Researcher: How can a nanobody grip a mostly helical surface where leucines and a tyrosine lie among lysines and acidic residues? It has to cover the greasy groups while giving the charged ones partners or access to water. The target is an FCD domain-containing protein from Lactobacillus crispatus.

Target sequence: MTLAELKDNYDLRSLLESYALEKNFPNLDPQLANDYGIKFQEILAKHDWQAYLKLDELFHVFLTENTGNPTLQRTIDLLRTQTNRMRYAIVDNDRCMKSSVQEIMDIISAVEKKDILLASNALKKHIKNVYDWEQQFLQK

Starting nanobody, numbered sequentially along the chain: EVQLVESGGGLVQPGRSLTLSCAASGFTFSIDAMGWYRQAPGKQRELVAAINDGITYYADSVKGRFTISRDNAKNSIYLQMNSLRPEDTALYYCAASDWLDAKIYWGQGTQVTVSS

The predicted pose of the binder on its target:
């Protein structure tokens, strides 16, 4: 995967995931979002990168799954799968996880406040920052 | 360049109504979330109402009194504020997001004052 292909993938992820989050927003249970936050903080405290990657996948599905458009969710899943190798290749995974969990907590906070614009923006920021971590692999 | 221009603020008596307007320009697609926020002196900015593709969201404090609407032809959103109370006094901001940009764009705000 080239740097240009990675950027194109993340541009599409940002668009589709934020759209799906906005459509799914009435379906999000703030208590369930809080439960994810507790799990992320526990995983961060244990420095468990593999558990982080698994929970991150579930959390992104939680944010986007109930739009009434299963083609949208399948397309998002494809885009995430195409970058899995880059994510696994992140060397400074503890710093990445610390940064990412804070971004995820910002999304959860916006869901708890029922603030759709803030939640969508926080998700876009998170996707942009994950791209920044993964592109470093291609530049080396 | 994204620009948001609010209008319709003013001084009104409790129980009266106001309509706020926000004209948007510079967006690159038609499925943007837009909304109204307010900030009273000494308080944090809070979401009042939002609209995306005809689906609306309201803060609990304004449900049943405020109505957000959008006119896609004019690229504008509106906030109909009925049964205004002194606690609705705040600087009201229009907000929007661009689909590619991890950024919320803000207007300069319009003052609403509800006082006897």

Modeller: All structures and binding outcomes here are computed predictions, with nothing measured.

Researcher: Characterise the effect of leucine in place of Ala102, a CDR3 residue resting against the target's Lys124 and Lys125.

Modeller: Strongly unfavourable: predicted binding suffers badly. No reliable pose emerges, so contacts cannot explain why. The starting nanobody remains the parent sequence.

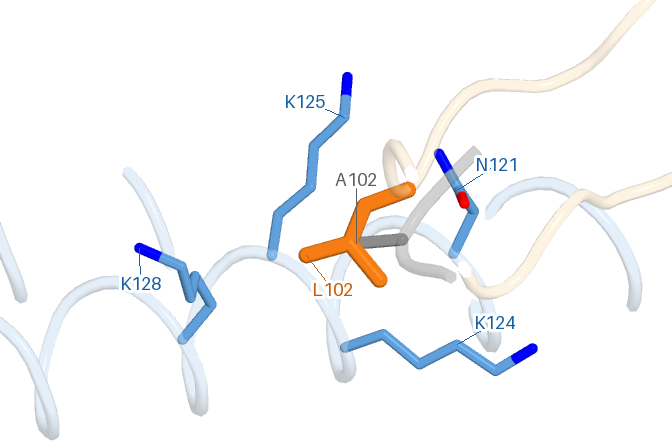
Leucine in place of Ala102 near target Asn121, Lys124, Lys125 and Lys128, with the old side chain gray, the new orange and target residues blue. These views use one predicted model apiece and draw its polar contacts as dashes; some don't hold up in repeat predictions, and the text doesn't count them.

Researcher: Is valine in place of Lys103 likely to gain or lose affinity? This CDR3 residue's backbone hydrogen-bonds to target Asn121.

Modeller: Likely neither; predicted affinity holds. The bond persists, and binder Ala102 adds another to Asn121. A backbone contact plausibly tolerates either side chain. The mutation is not kept.

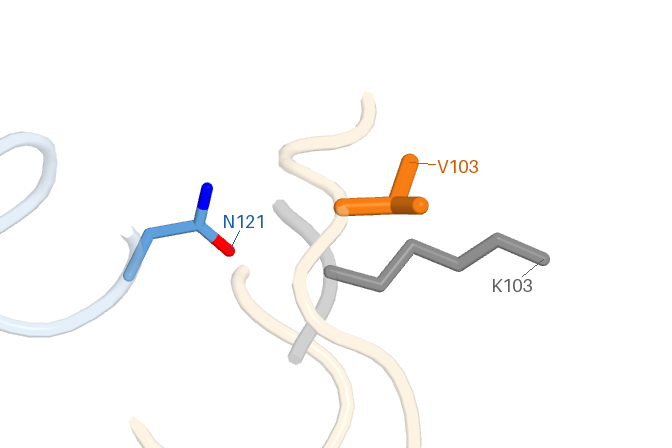
Valine in place of Lys103, beside target Asn121.

Researcher: Good or bad for binding: serine in place of Ile104, which lies in CDR3 against target Leu118 and Asn121?

Modeller: Very bad, by prediction. The design has no dependable pose, though a small polar side chain probably cannot replace isoleucine's hydrophobic packing. Isoleucine stays.

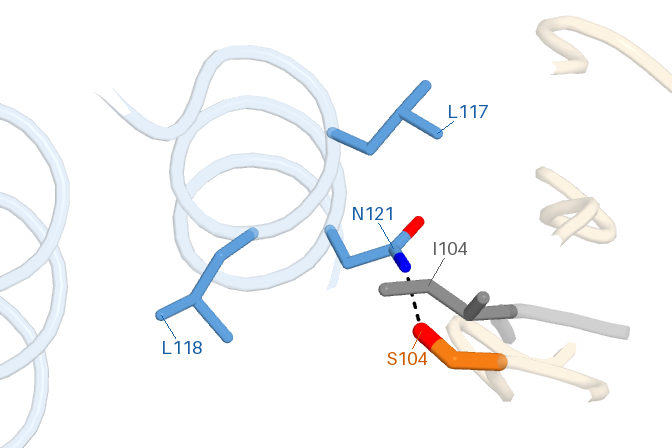
Serine in place of Ile104, with target Leu117, Leu118 and Asn121.

Researcher: What is the effect of aspartate in place of Gly35, a CDR1 residue that just grazes target Leu117?

Modeller: Predicted binding suffers greatly, so glycine stays. The placement is uncertain, but there may be little room for a side chain, especially a charged one, beside that leucine.

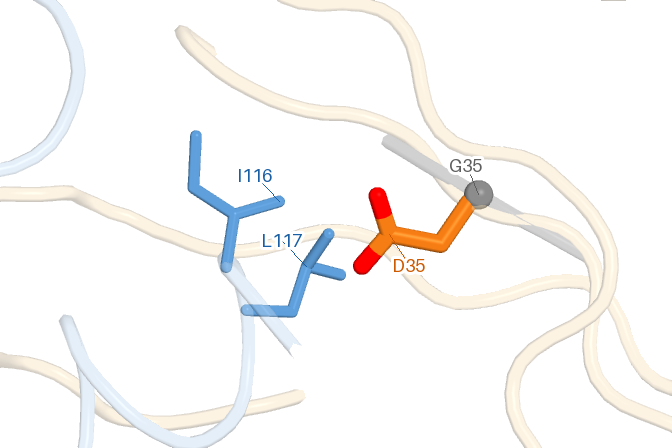
Aspartate in place of Gly35, laid onto the parent's pose near target Ile116 and Leu117.

Researcher: Assess methionine in place of Gly35, aspartate in place of CDR3's Ser97 and threonine in place of Ala102 together. On the target, the glycine brushes Leu117, the serine brushes Lys124, and the alanine meets Lys124 and Lys125.

Modeller: This design is expected to lose much affinity and is dropped. It yields no trustworthy pose, and no single mutation can be blamed.

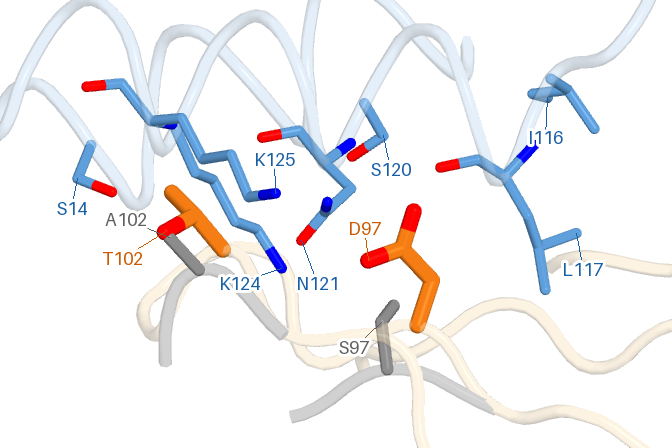
Threonine in place of Ala102 and aspartate in place of Ser97, laid onto the parent's pose near target Asn121, Lys124 and Lys125.

Researcher: Is histidine in place of Asp53 good or bad? This CDR2 aspartate scarcely reaches target Lys23.

Modeller: Very good in the prediction, and this becomes the parent sequence. His53 settles against target Tyr19. The binder's Ala102 gains a backbone hydrogen bond to target Asn121, while its Tyr37 leaves target Leu117. A ring probably suits the tyrosine better than a carboxylate does, and removing negative charge near target Glu22 may help.

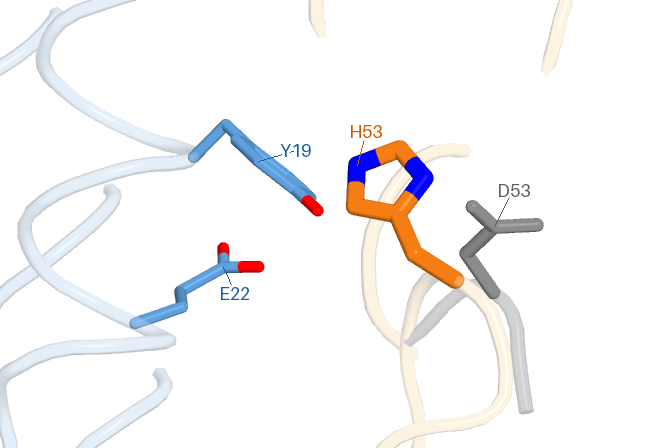
Histidine in place of Asp53 near target Tyr19 and Glu22, with the old binder laid onto the new pose.

Researcher: Characterise glutamine in place of Ile104, which now contacts target Leu117, Leu118 and Asn121.

Modeller: Strongly unfavourable for modelled binding, so it is discarded. Glutamine only skims Leu117 and Asn121, and binder residues 102 and 103 lose their backbone bonds to Asn121. The binder's Tyr37, Leu47 and Ala50 gain contact with Leu117 without making up the loss. As with serine, polarity seems ill suited here.

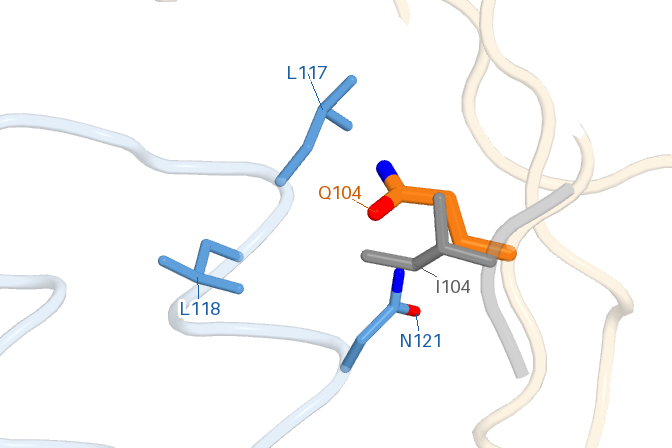
Glutamine in place of Ile104, with target Leu117, Leu118 and Asn121.

Researcher: Would glutamate in place of Ser97 gain or lose affinity? The serine lightly touches target Asn121 and Lys124.

Modeller: It is predicted to lose affinity and is set aside. Glu97 hydrogen-bonds to Asn121 and forms a salt bridge with Lys124, and binder Ile55 reaches target Tyr19. However, binder Ala102 loses its packing against Lys124, and binder Lys103 its bond to Asn121. The gains may not repay that rearrangement in this sequence, though the contacts leave the cause open.

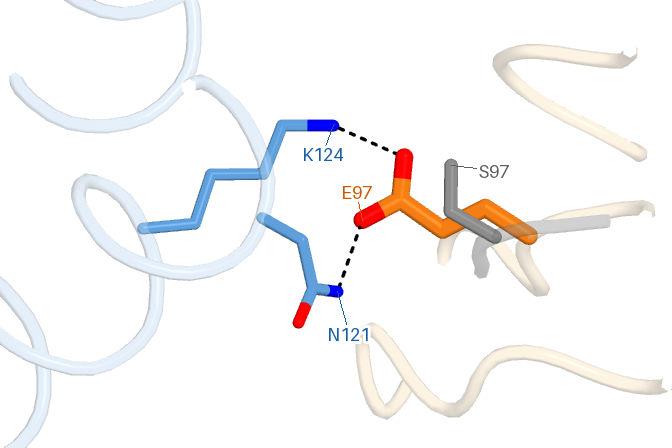
Glutamate in place of Ser97, with target Asn121 and Lys124.

Researcher: Good or bad together: serine in place of Met34, aspartate in place of Ala102 and histidine in place of Ile104? Met34, in CDR1, grazes target Leu117. The other two share target Asn121, with Ala102 also on the lysine pair and Ile104 on the leucine pair.

Modeller: Very bad, as computed, and none is kept. Ser34 still grazes Leu117, while Asp102 retains only target Lys125 and His104 only Leu117. Losing isoleucine plausibly contributes, but the effects cannot be separated.

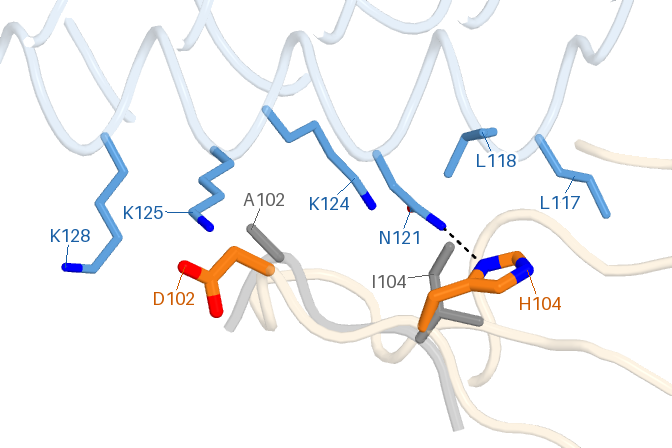
Aspartate in place of Ala102 and histidine in place of Ile104, with target Leu117, Leu118, Asn121, Lys124 and Lys125.

Researcher: How does asparagine in place of Asp32 affect binding? This CDR1 aspartate forms a salt bridge with target Lys124 but sits near the like charge of target Glu22.

Modeller: Unfavourably: predicted binding suffers. Asn32 makes no lasting target contact, suggesting that the salt bridge is worth more than relief from the repulsion. Aspartate stays.

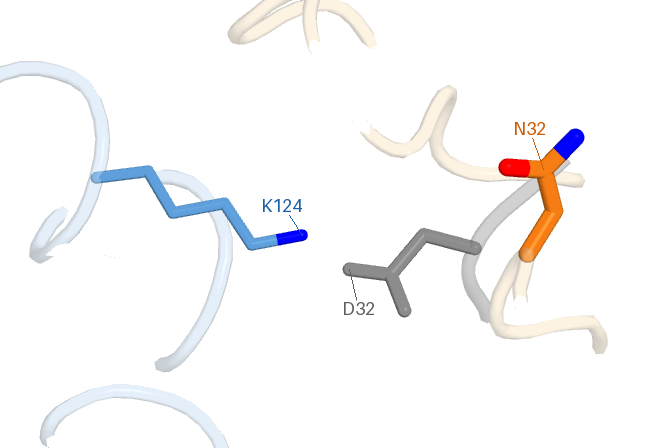
Asparagine in place of Asp32, with target Lys124.

Researcher: Assess phenylalanine in place of Ile55, a CDR2 residue leaning on target Lys23.

Modeller: Affinity is expected to hold. The ring lies against target Glu22 instead, apparently trading one contact for a comparable one. The parent sequence is unchanged.

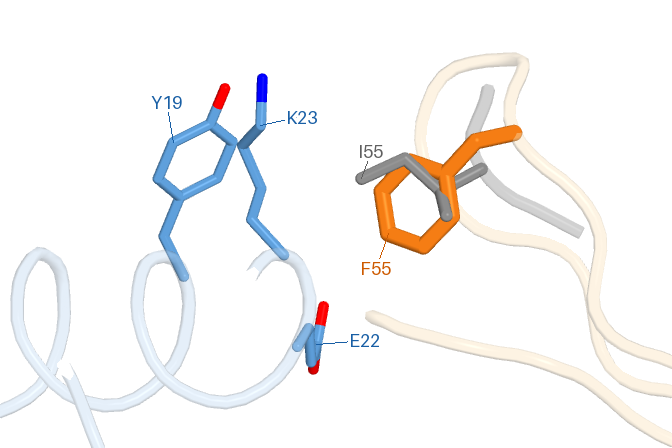
Phenylalanine in place of Ile55, with target Tyr19, Glu22 and Lys23.

Researcher: Good or bad in the current parent sequence: leucine in place of Ala102? The alanine touches target Lys124 and Lys125, and its backbone bonds to target Asn121.

Modeller: Good for predicted binding, and it is carried forward. Leucine keeps those contacts and reaches target Lys128, plausibly covering the lysines' hydrocarbon stems. Binder Ile55 adds target Tyr19 and Glu22, and framework Asp60 pairs with target Lys114, although binder Lys103 loses its backbone bond. Only His53 distinguishes this from the earlier leucine design, so it may secure a pose that accommodates the larger residue.

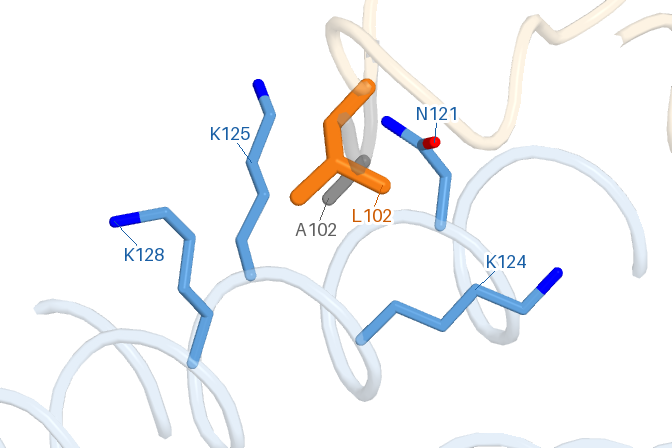
Leucine in place of Ala102, with target Asn121, Lys124, Lys125 and Lys128.

Researcher: Characterise lysine in place of Ser97, which now brushes target Leu117 and Asn121.

Modeller: Strongly unfavourable in the prediction, so it is not kept. Lys97 hydrogen-bonds to target Ser120 and lies against Asn121, but brings positive charge close to target Lys124. Repulsion is a likely cause, and binder Asp60 also loses its salt bridge.

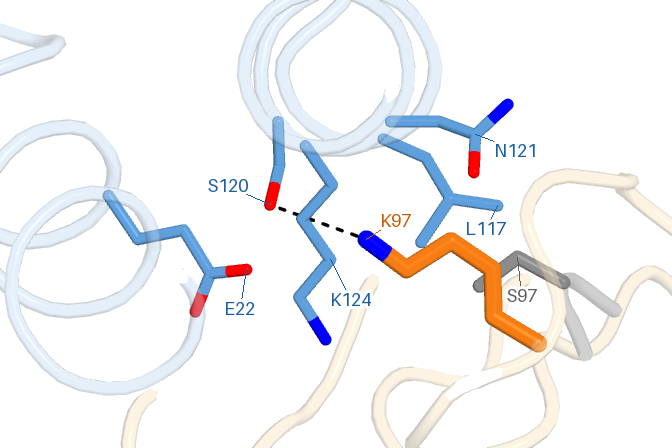
Lysine in place of Ser97, with target Glu22, Leu117, Ser120, Asn121 and Lys124.

Researcher: Assess serine in place of Phe29, glutamate in place of Ser97 and glutamate in place of Leu100 together. Ser97 skims target Leu117 and Asn121; Phe29 in CDR1 and Leu100 in CDR3 have no persistent target contact.

Modeller: This design is predicted to gain affinity and becomes the parent sequence. Glu97 again bonds to Asn121 and pairs with target Lys124. Ser29 and Glu100 find no steady partner, and binder Ile104 loses target Leu118. No mutation can take sole credit, since glutamate alone is unfavourable in the earlier sequence lacking Leu102.

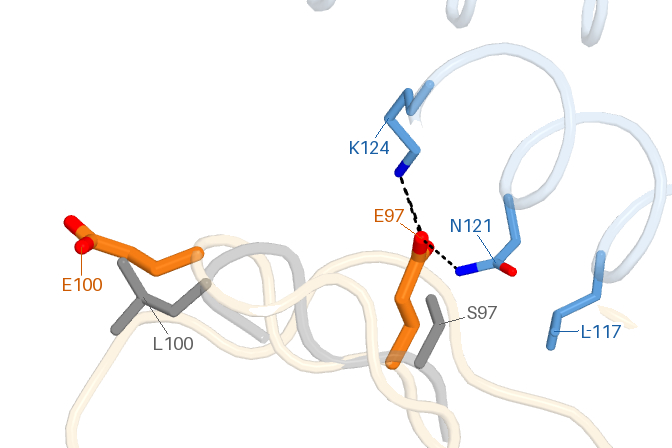
Glutamates in place of Ser97 and Leu100, with target Leu117, Asn121 and Lys124.

Researcher: Good or bad: tryptophan in place of His53, which rests on target Tyr19?

Modeller: Neither; modelled binding is about the same. Tryptophan keeps Tyr19 and adds target Leu15, so the smaller ring may already supply the useful packing. Histidine stays.

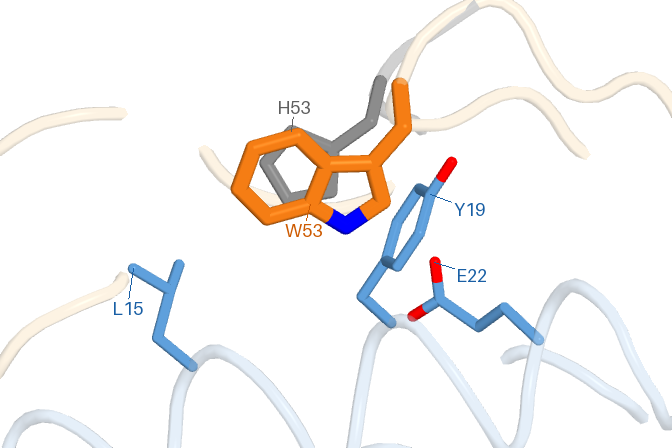
Tryptophan in place of His53, with target Leu15, Tyr19 and Glu22.

Researcher: Which design ranks best overall?

Modeller: The one carrying Ser29, His53, Glu97, Glu100 and Leu102. Its interface is confidently modelled, and its predicted binding is far better than the starting nanobody's.

Its sequence: EVQLVESGGGLVQPGRSLTLSCAASGFTSSIDAMGWYRQAPGKQRELVAAINHGITYYADSVKGRFTISRDNAKNSIYLQMNSLRPEDTALYYCAAEDWEDLKIYWGQGTQVTVSS

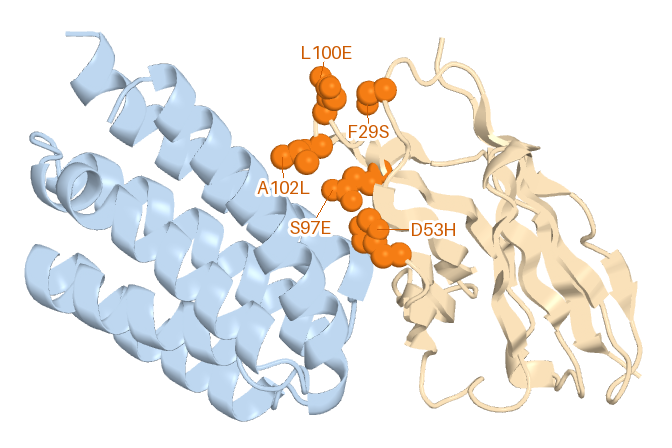
The whole final complex, with the target pale blue, the binder pale orange and side chains that differ from the start as orange spheres.

Researcher: What does this target want from a binder?

Modeller: The predictions favour a ring at binder position 53 against target Tyr19, hydrophobic isoleucine at 104 against target Leu117 and Asn121, and aspartate at 32 paired with target Lys124. They favour leucine at 102 along the target's lysines once His53 is present, and support glutamate at 97 only in the combination described.

Around these, the binder's Ala33, Tyr37, Asn52, Tyr57, Asp60 and Trp99 meet target Leu117, Asp115, Glu22, Ile116, Lys114 and Leu15 respectively, though no mutation tests them. Binder positions 55 and 103 tolerate the replacements tried. The predictions argue against polar residues at 104, positive charge at 97 and, with less structural evidence, replacing the binder's Gly35.